Biochemist: The site on this target, a putative esterase, poses a mixed chemical problem. Greasy helix side chains lie beside loops rich in lysine and exposed backbone polar groups, so a binder must bury oil in one place and satisfy charge and hydrogen bonds in another. Here are the sequences we start from.

Target, possibly one domain of the full protein: MDDSVQLVLDTMIKGKWKTPAANLIGFKLVEYGEGKAIFKMKVDERHHNPMGSVHGGILCDITDAAMGIAMITTLNKNENFTTINLQINYLRGIKEAELIAEGVVIKRGTNIGYVECNLKDSNDELIAVAQSTCMVIRDKK
Starting binder, an 81-residue minibinder: DDERVLRALRAALEAFERLEEADSPDDEEAREEFEEALQEALDVIYGSSPGGLRQLERIASILGVVSPEAGDEVRRRIRRL

A model of the two together, with the target as the first chain:
């Protein structure tokens, strides 16, 4: 991971970026490392679907963010990636919680990254699990 | 090379934070400061190595994770290079 990427990620952890969409969704990067990223988000009635629980799309967004940043931490300077598969299983409905998404690269091969994310609440209860397959893209020098 | 890139990128990120802390989203002075700092960082990164464009695209992707508008702005400016 090069120094410019590290600078951007460190700035995201300090965390003052507000747009209307970012304020509503409100998930924040709190930690990253080699093959790992942790996001947090408070959810409440503002995030409810018509059935009265948090929209699955919001849960997908925070887990995709955690997996994407985790994958980015494994890239060399001349590499990027694209996601070719993303899957999420919703295991528990929630109405109000502090969510913690931990994205972890399970395997970083030469051309393929496999990434998982556990989404939990503050009581360590598993809310959702996600997985992503990423293809590594390389530039000519 | 790397020090110039980091310095320019840091300046742009600090200007963005000042824009986000402004009392009004319509603060024209803060927006102009950010746009100037962003353009300087893009110019420095683009001119610093053969891989500068890829580095810019990766930065745009990272920024787009938490601010789609910031990611889109960077990509728009990349197209002008």
């Amino acid at each position: 991971m090069d120094d410019s990427v590290q600078l951007v990620l460190d700035t995201m952890i300090k965390g003052k970026w507000k747009t209307p969409a970012a304020n509503l969704i409100g998930f924040k990067l709190v930690e990253y490392g080699e093959g790992k990223a942790i996001f947090k988000m408070k959810v409440d009635e503002r995030h409810h679907n018509p059935m009265g629980s948090v929209h699955g799309g919001i849960l997908c967004d925070i887990t995709d963010a955690a997996m994407g940043i985790a994958m980015i931490t494994t890239l060399n300077k001349n590499e990027n990636f694209t996601t070719i598969n993303l899957q999420i299983n919703y295991l528990r409905g929630i109405k109000e919680a502090e969510l913690i998404a931990e994205g972890v690269v399970i395997k970083r091969g030469t051309n393929i990254g496999y990434v998982e994310c556990n989404l939990k609440d503050s009581n360590d209860e598993l809310i959702a699990v996600a997985q992503s397959t990423c293809m590594v893209i390389r530039d000519k020098k | 090379d790397d020090e110039r890139v980091l310095r320019a990128l840091r300046a742009a990120l600090e200007a963005f934070e000042r824009l986000e802390e402004a009392d009004s989203p319509d603060d024209e002075e803060a927006r102009e400061e950010f746009e100037e700092a962003l353009q300087e960082a893009l110019d420095v990164i683009y001119g610093s190595s053969p891989g500068g464009l890829r580095q810019l695209e990766r930065i745009a992707s990272i920024l787009g994770v938490v601010s789609p508008e910031a990611g889109d702005e960077v990509r728009r400016r990349i197209r002008r290079l």

Structural biologist: One caution first: the structures and the verdicts on binding all come from computation, and none has been measured. In the starting model, helices 1 and 3 of the binder do the work. Leu6, Leu9, Leu13 and Ile62 of the binder cover target residues such as Leu7 and Val8, while binder Asp2, Arg54 and Arg58 make salt bridges at the rim.

Biochemist: Start with binder Leu6 on helix 1. Is L6W harmful or helpful to the complex with the target?

Structural biologist: Harmful, and by a large margin in the prediction, so the parent stays as it was. Leu6 sits against target Asp3, Ser4 and Leu7. With Trp6 the model settles on no reliable placement, so its new contacts can't be read. Perhaps the larger side chain doesn't fit the space leucine fills.

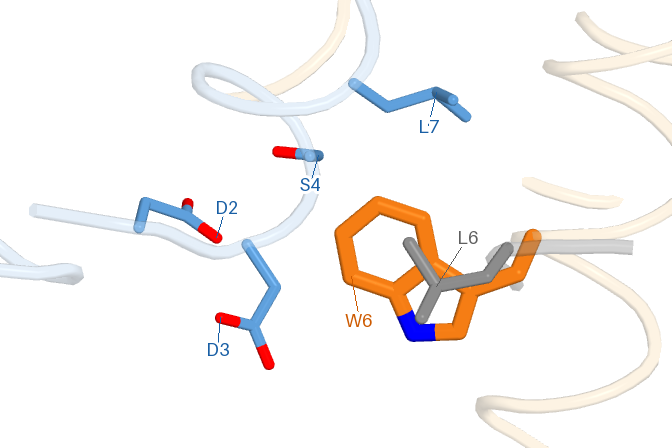
L6W on the binder, with the old side chain in gray, the new one in orange, and target residues Asp2, Asp3, Ser4 and Leu7 in blue. Throughout, dashed lines are the polar contacts of just the one model drawn; the text follows the consensus of the predictions, so the two can differ.

Biochemist: Next, a pair on helix 1, R10H with F16R. For my report, what is the expected effect on binding?

Structural biologist: Expected to diminish binding, so the parent is kept. Binder Arg10 only grazes target Leu7, whereas binder Phe16 lies on target Trp17. Neither replacement is placed with confidence. Losing an aromatic partner for Trp17 may matter, but the two changes came together and neither can be blamed alone.

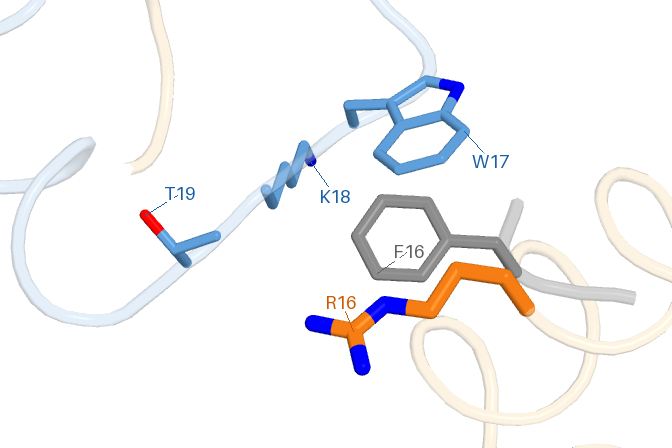
F16R on the binder, near target residues Trp17, Lys18 and Thr19.

Biochemist: Binder Glu21 is further along helix 1. Does E21N leave the binder binding better or worse than the parent?

Structural biologist: Neither; predicted binding looks about equal, and the parent stands. Glu21 has no lasting contact with the target, and Asn21 merely brushes target Lys16 and Trp17. Nearby, binder Glu17 gains a hydrogen bond to the backbone of Lys16, while binder Leu13 loses its contact with Trp17. Those small shifts may offset each other.

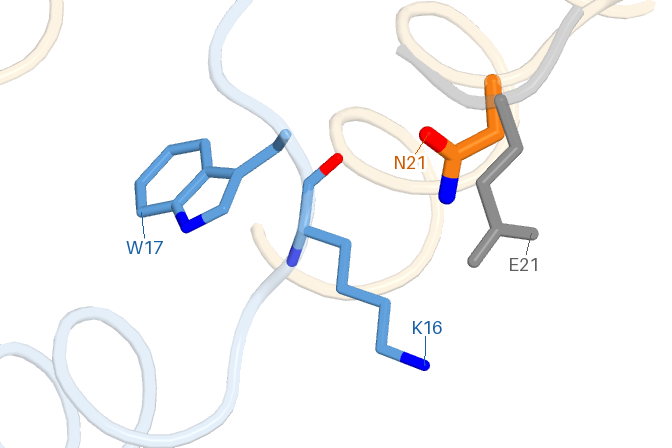
E21N on the binder, near target residues Lys16 and Trp17.

Biochemist: Now helix 3. True or false: R58Y makes the design a weaker binder of the target?

Structural biologist: True, it is predicted to become weaker, and the parent is unchanged. Arg58 has a salt bridge to target Asp2, contact with Val5, and side-chain hydrogen bonds to the backbone of Lys77 and Glu79. Tyr58 has no dependable position in the model. Tyrosine lacks arginine's positive charge, which probably costs something beside these polar groups.

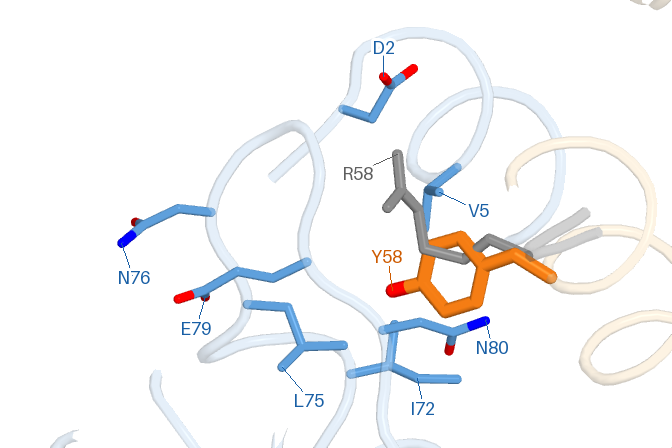
R58Y on the binder, near target residues Asp2, Val5, Ile72, Leu75, Asn76, Glu79 and Asn80.

Biochemist: Rate D2L together with E21M, both on helix 1: helps, hurts, or neutral?

Structural biologist: Hurts, badly, according to the prediction, so we keep the parent. Binder Asp2 forms a salt bridge with target Lys77, which leucine cannot do. Glu21 had no steady partner to lose. Neither new side chain is confidently placed. The lost charge pair is a plausible cause, though this pair alone doesn't separate the two changes.

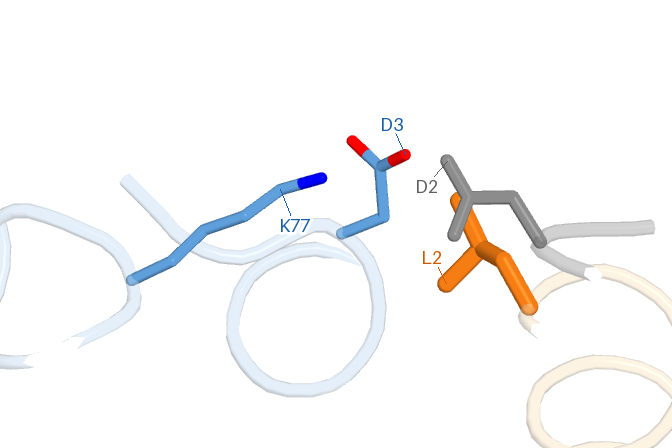
D2L on the binder, near target residues Asp3 and Lys77.

Biochemist: Is E20A with V65I, one change on each helix, harmful or helpful?

Structural biologist: Neither; predicted to be roughly neutral, with the parent retained. Binder Glu20 gives up its hydrogen bond to the backbone of target Lys18, and Ala20 scarcely reaches the loop. Binder Val65 touches target Phe39; Ile65 adds Ala65 and Ile69. The extra greasy contact may compensate for the lost hydrogen bond, but the pair can't prove it.

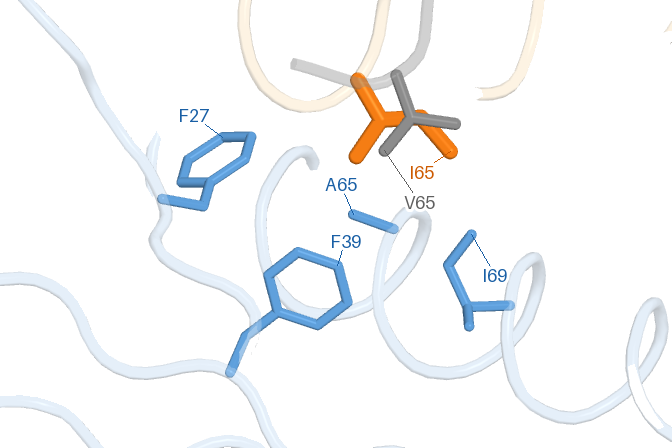
V65I on the binder, near target residues Phe27, Phe39, Ala65 and Ile69.

Biochemist: And E20M by itself? What effect on binding is expected?

Structural biologist: Expected to have no real effect, so the parent remains. Met20 swaps the hydrogen bond at Lys18 for contact with target Trp17 and Thr19, while binder Leu13 loses touch with Trp17. One kind of contact seems to stand in for another at this edge.

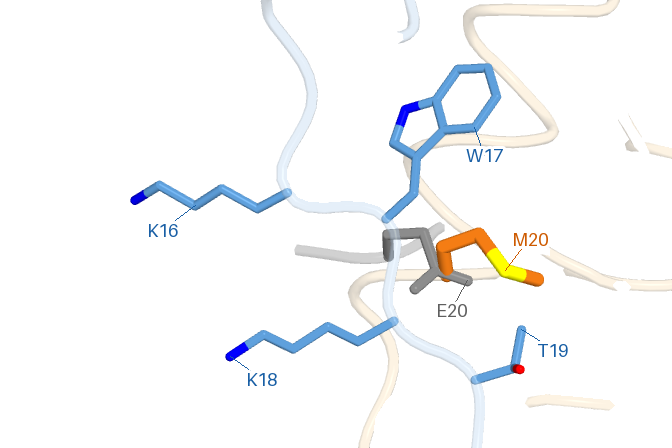
E20M on the binder, near target residues Lys16, Trp17, Lys18 and Thr19.

Biochemist: Take E21M alone. Better or worse than the parent?

Structural biologist: Neither; the two are predicted to bind about equally, and the parent carries on. Met21 only skims target Lys16, where Glu21 had no steady contact, so little changes. This also shifts suspicion for the earlier D2L and E21M loss towards D2L.

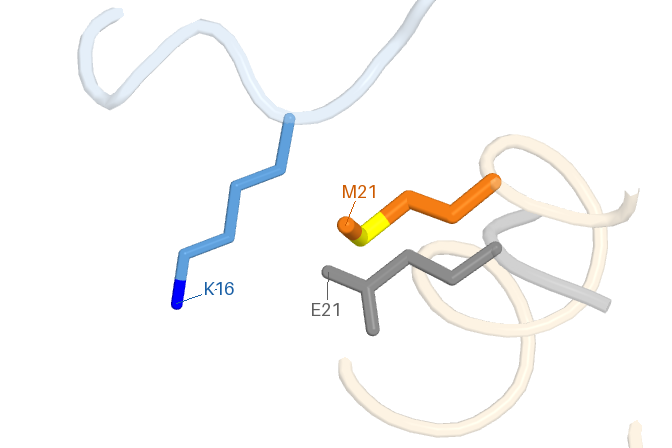
E21M on the binder, near target residue Lys16.

Biochemist: Binder Ser61 is on helix 3. True or false: S61Y weakens binding?

Structural biologist: False; it is predicted to become a stronger binder, and this design is the new parent. Ser61 had no steady target contact. Tyr61 lies against target Gly68, Ile69, Ile72 and Phe81, so a large aromatic ring probably buries greasy surface that serine left open. Binder Arg54 also gains contact with target Asn78, Glu57 a hydrogen bond to Asn80, and Arg58 contact with Ile72.

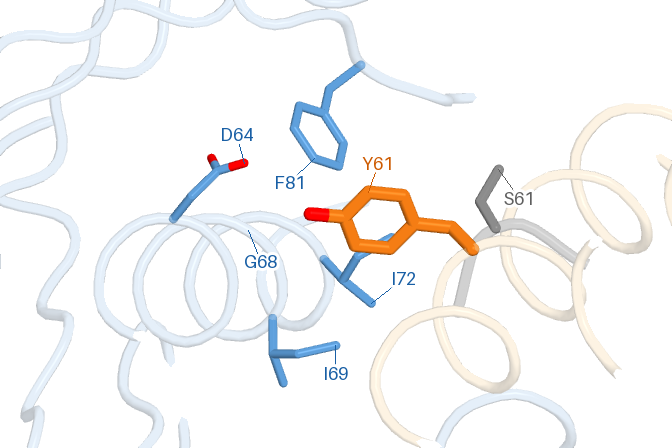
S61Y on the binder, near target residues Asp64, Gly68, Ile69, Ile72 and Phe81.

Biochemist: With Tyr61 in place, rate Q55Y: helps, hurts, or neutral?

Structural biologist: Hurts, with a large predicted loss, so the Tyr61 parent stays. Binder Gln55 hydrogen-bonds to target Ser4. Tyr55 still touches Ser4 and adds Asp2, but that hydrogen bond is gone. Nearby, Arg54 loses contact with Asn78 and Glu79, and Glu57 its hydrogen bond to Asn80. The bulkier side chain may disturb its neighbors.

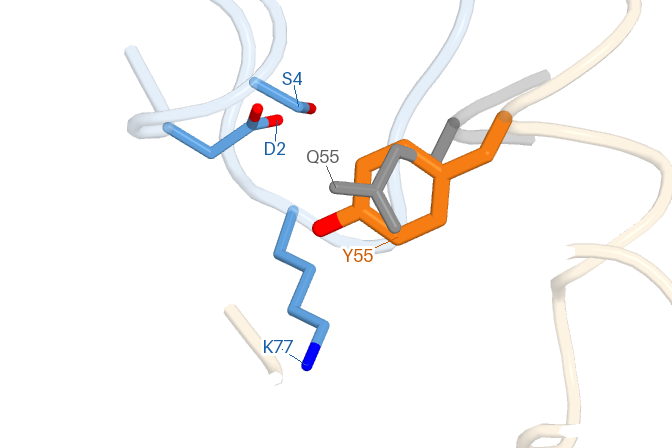
Q55Y on the binder, near target residues Asp2, Ser4 and Lys77.

Biochemist: Is F16W with V65G harmful or helpful?

Structural biologist: Harmful, again heavily so in the prediction; the parent is unchanged. Trp16 still rests on target Trp17, as Phe16 did. Val65 had been touching target Phe27, Phe39 and Ile69, and Gly65 barely meets Phe27. Having no side chain, glycine probably leaves a gap, but the change at 16 came with it, so the blame stays shared.

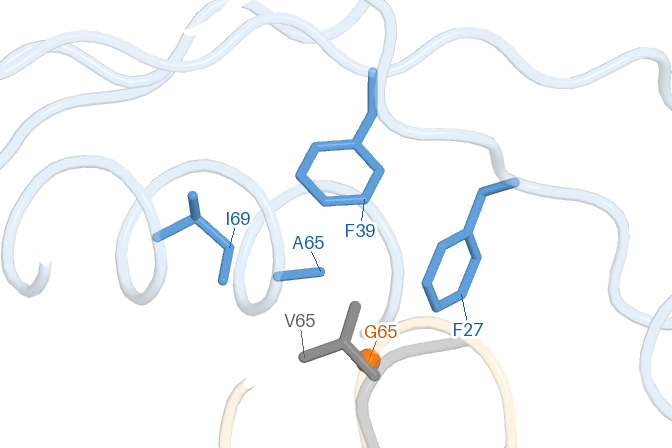
V65G on the binder, near target residues Phe27, Phe39, Ala65 and Ile69.

Biochemist: Next, E21N again, now with G51F in the loop before helix 3. What is the expected effect?

Structural biologist: Expected to enhance binding, and both changes go into the new parent. Asn21's side chain hydrogen-bonds to the backbone of target Lys16 and Lys18. Phe51 lies on target Lys77 and Asn78, where Gly51 offered only a backbone hydrogen bond to Asn78. E21N alone was neutral in the earlier parent, so Phe51's added surface is the likelier source, though not a proven one.

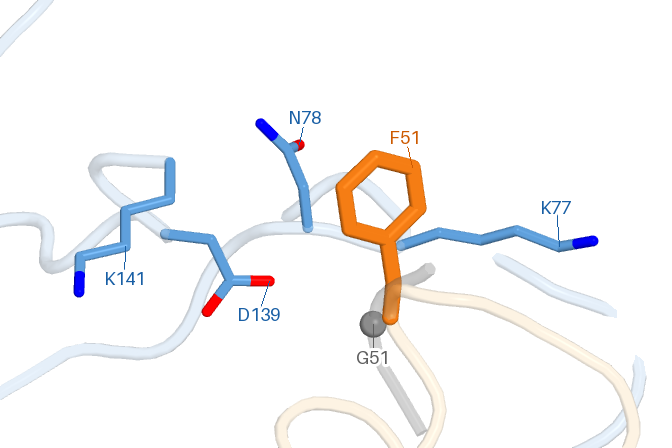
G51F on the binder, near target residues Lys77, Asn78, Asp139 and Lys141.

Biochemist: Back to position 58. Does R58K leave the binder better or worse than this parent?

Structural biologist: Better, by prediction, and Lys58 is carried forward. It gives up Arg58's salt bridge with target Asp2 and its contact with Ile72, yet keeps Val5, Leu75 and the side-chain hydrogen bonds to the backbone of Asn76, Lys77 and Glu79. Both arginine and lysine bring a positive charge here, as tyrosine did not. Why lysine should surpass arginine isn't clear from the contacts.

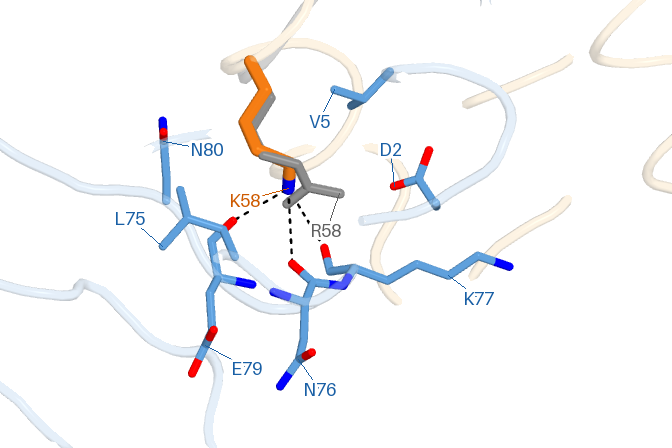
R58K on the binder, near target residues Asp2, Val5, Leu75, Asn76, Lys77, Glu79 and Asn80.

Biochemist: True or false: L56A, also on helix 3, makes a weaker binder?

Structural biologist: False; predicted binding barely shifts, and the parent holds. Neither Leu56 nor Ala56 has a steady contact with the target, which fits the flat result. Elsewhere, binder Asp1 gains a salt bridge with Lys77 and Val65 loses contact with target Ala65.

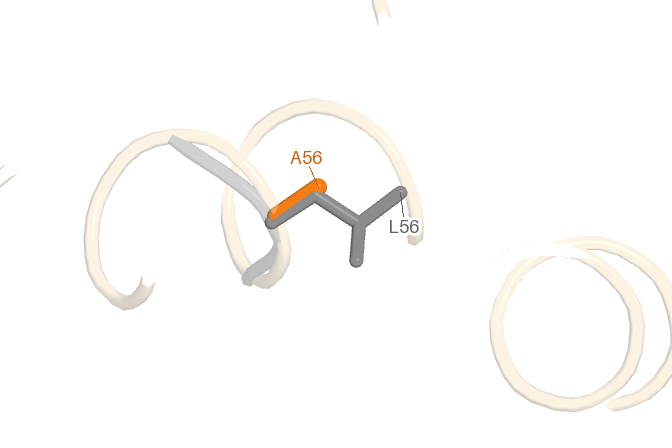
L56A on the binder, with no target residue close enough to be drawn.

Biochemist: Rate Q55Y with E57T: helps, hurts, or neutral?

Structural biologist: Hurts, with another large predicted loss; the parent is kept. Here Tyr55 retains the hydrogen bond to target Ser4 and touches Asp2 and Lys77, while Thr57 keeps Glu57's hydrogen bond to Asn80. Binder Lys58, however, loses contact with Leu75 and its hydrogen bond to the backbone of Lys77. Tyrosine's bulk may again upset its surroundings, though the pair doesn't isolate it.

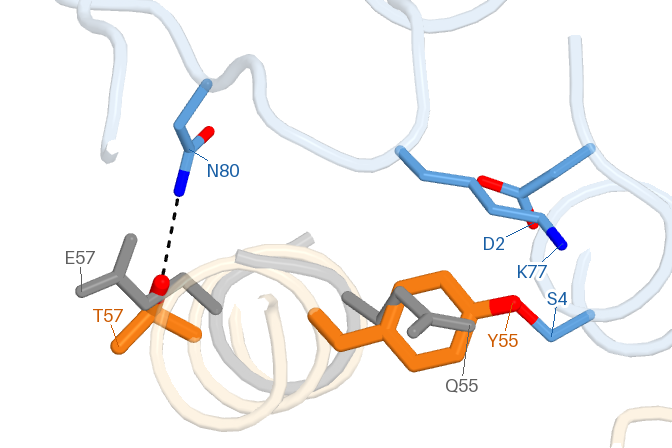
Q55Y and E57T on the binder, near target residues Asp2, Ser4, Lys77 and Asn80.

Biochemist: Is V65I, this time alone, harmful or helpful?

Structural biologist: Neither; it is predicted to be roughly neutral, so Val65 stays in the parent. Ile65 keeps target Phe27, Phe39 and Ala65 and adds Met12 and Ile69. Valine may already fill this greasy spot well enough that the extra carbon brings little.

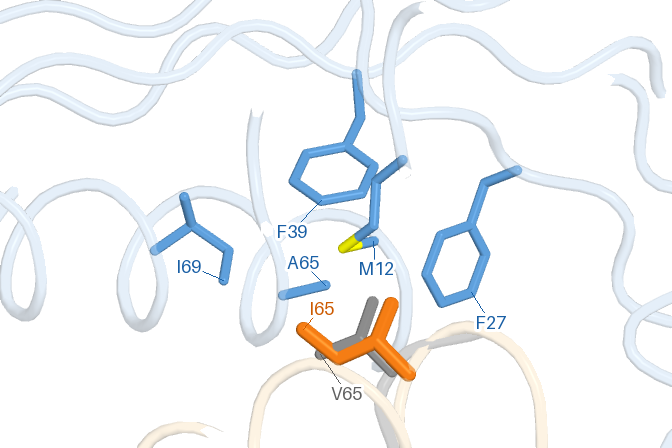
V65I on the binder, near target residues Met12, Phe27, Phe39, Ala65 and Ile69.

Biochemist: And I62W, in the middle of the helix 3 contact? What is the expected effect?

Structural biologist: Expected to diminish binding greatly, so the parent stands. Ile62 sits against target Val8, Leu9 and Ile72. Trp62 finds no trustworthy placement, perhaps because it is too big for the space isoleucine occupies.

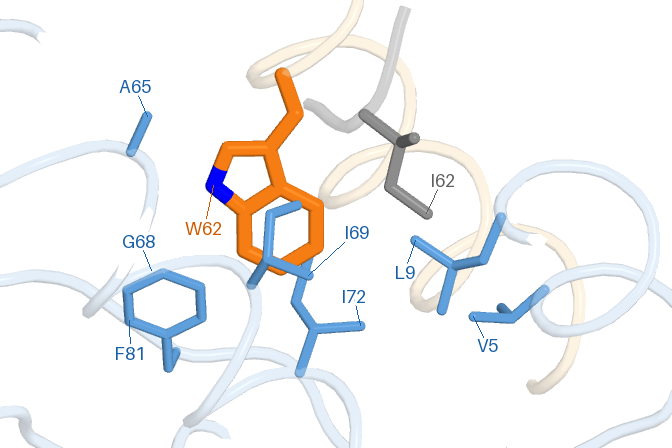
I62W on the binder, laid onto the earlier design's pose, near target residues Val5, Leu9, Ala65, Gly68, Ile69, Ile72 and Phe81.

Biochemist: Which design finishes as the best?

Structural biologist: The one carrying S61Y, E21N, G51F and R58K, predicted to bind far better than the start.

Final binder: DDERVLRALRAALEAFERLENADSPDDEEAREEFEEALQEALDVIYGSSPFGLRQLEKIAYILGVVSPEAGDEVRRRIRRL

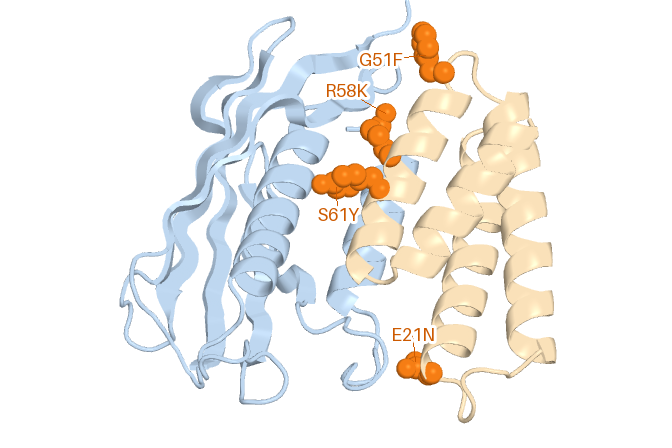
The whole final complex, with the target in pale blue, the binder in pale orange, and the side chains that differ from the start as orange spheres.

Biochemist: So what does this target want from a binder?

Structural biologist: The predictions favor a greasy center of fitted size. Leu6 and Ile62 are best left alone, since tryptophan at either is predicted to cost a great deal. Leu9 and Leu13 also line this center, but were never varied. Position 65 accepts valine or isoleucine; glycine looks risky, though it was tried only alongside F16W. At 61, a large aromatic such as tyrosine is favored over serine.

Around the rim, polarity and charge count. Position 58 favors a positive side chain, lysine over arginine, and disfavors tyrosine. Position 55 favors glutamine; tyrosine fared badly both alone and with E57T. Asp2 seems worth keeping, because D2L came with a large loss while its companion E21M was neutral alone. Phe16 is the safer choice against target Trp17, though its replacements were never tested singly.

Phe51 probably helps over the Lys77 and Asn78 loop, with the doubt that it arrived with Asn21. Positions 20 and 21 are forgiving, and 56 doesn't touch the target, so changes there promise little by themselves. Above all, avoid assuming that bigger is better: added bulk is predicted to pay at 61, where greasy target surface lay open, and to cost dearly at 6 and 62, where the contact was already made.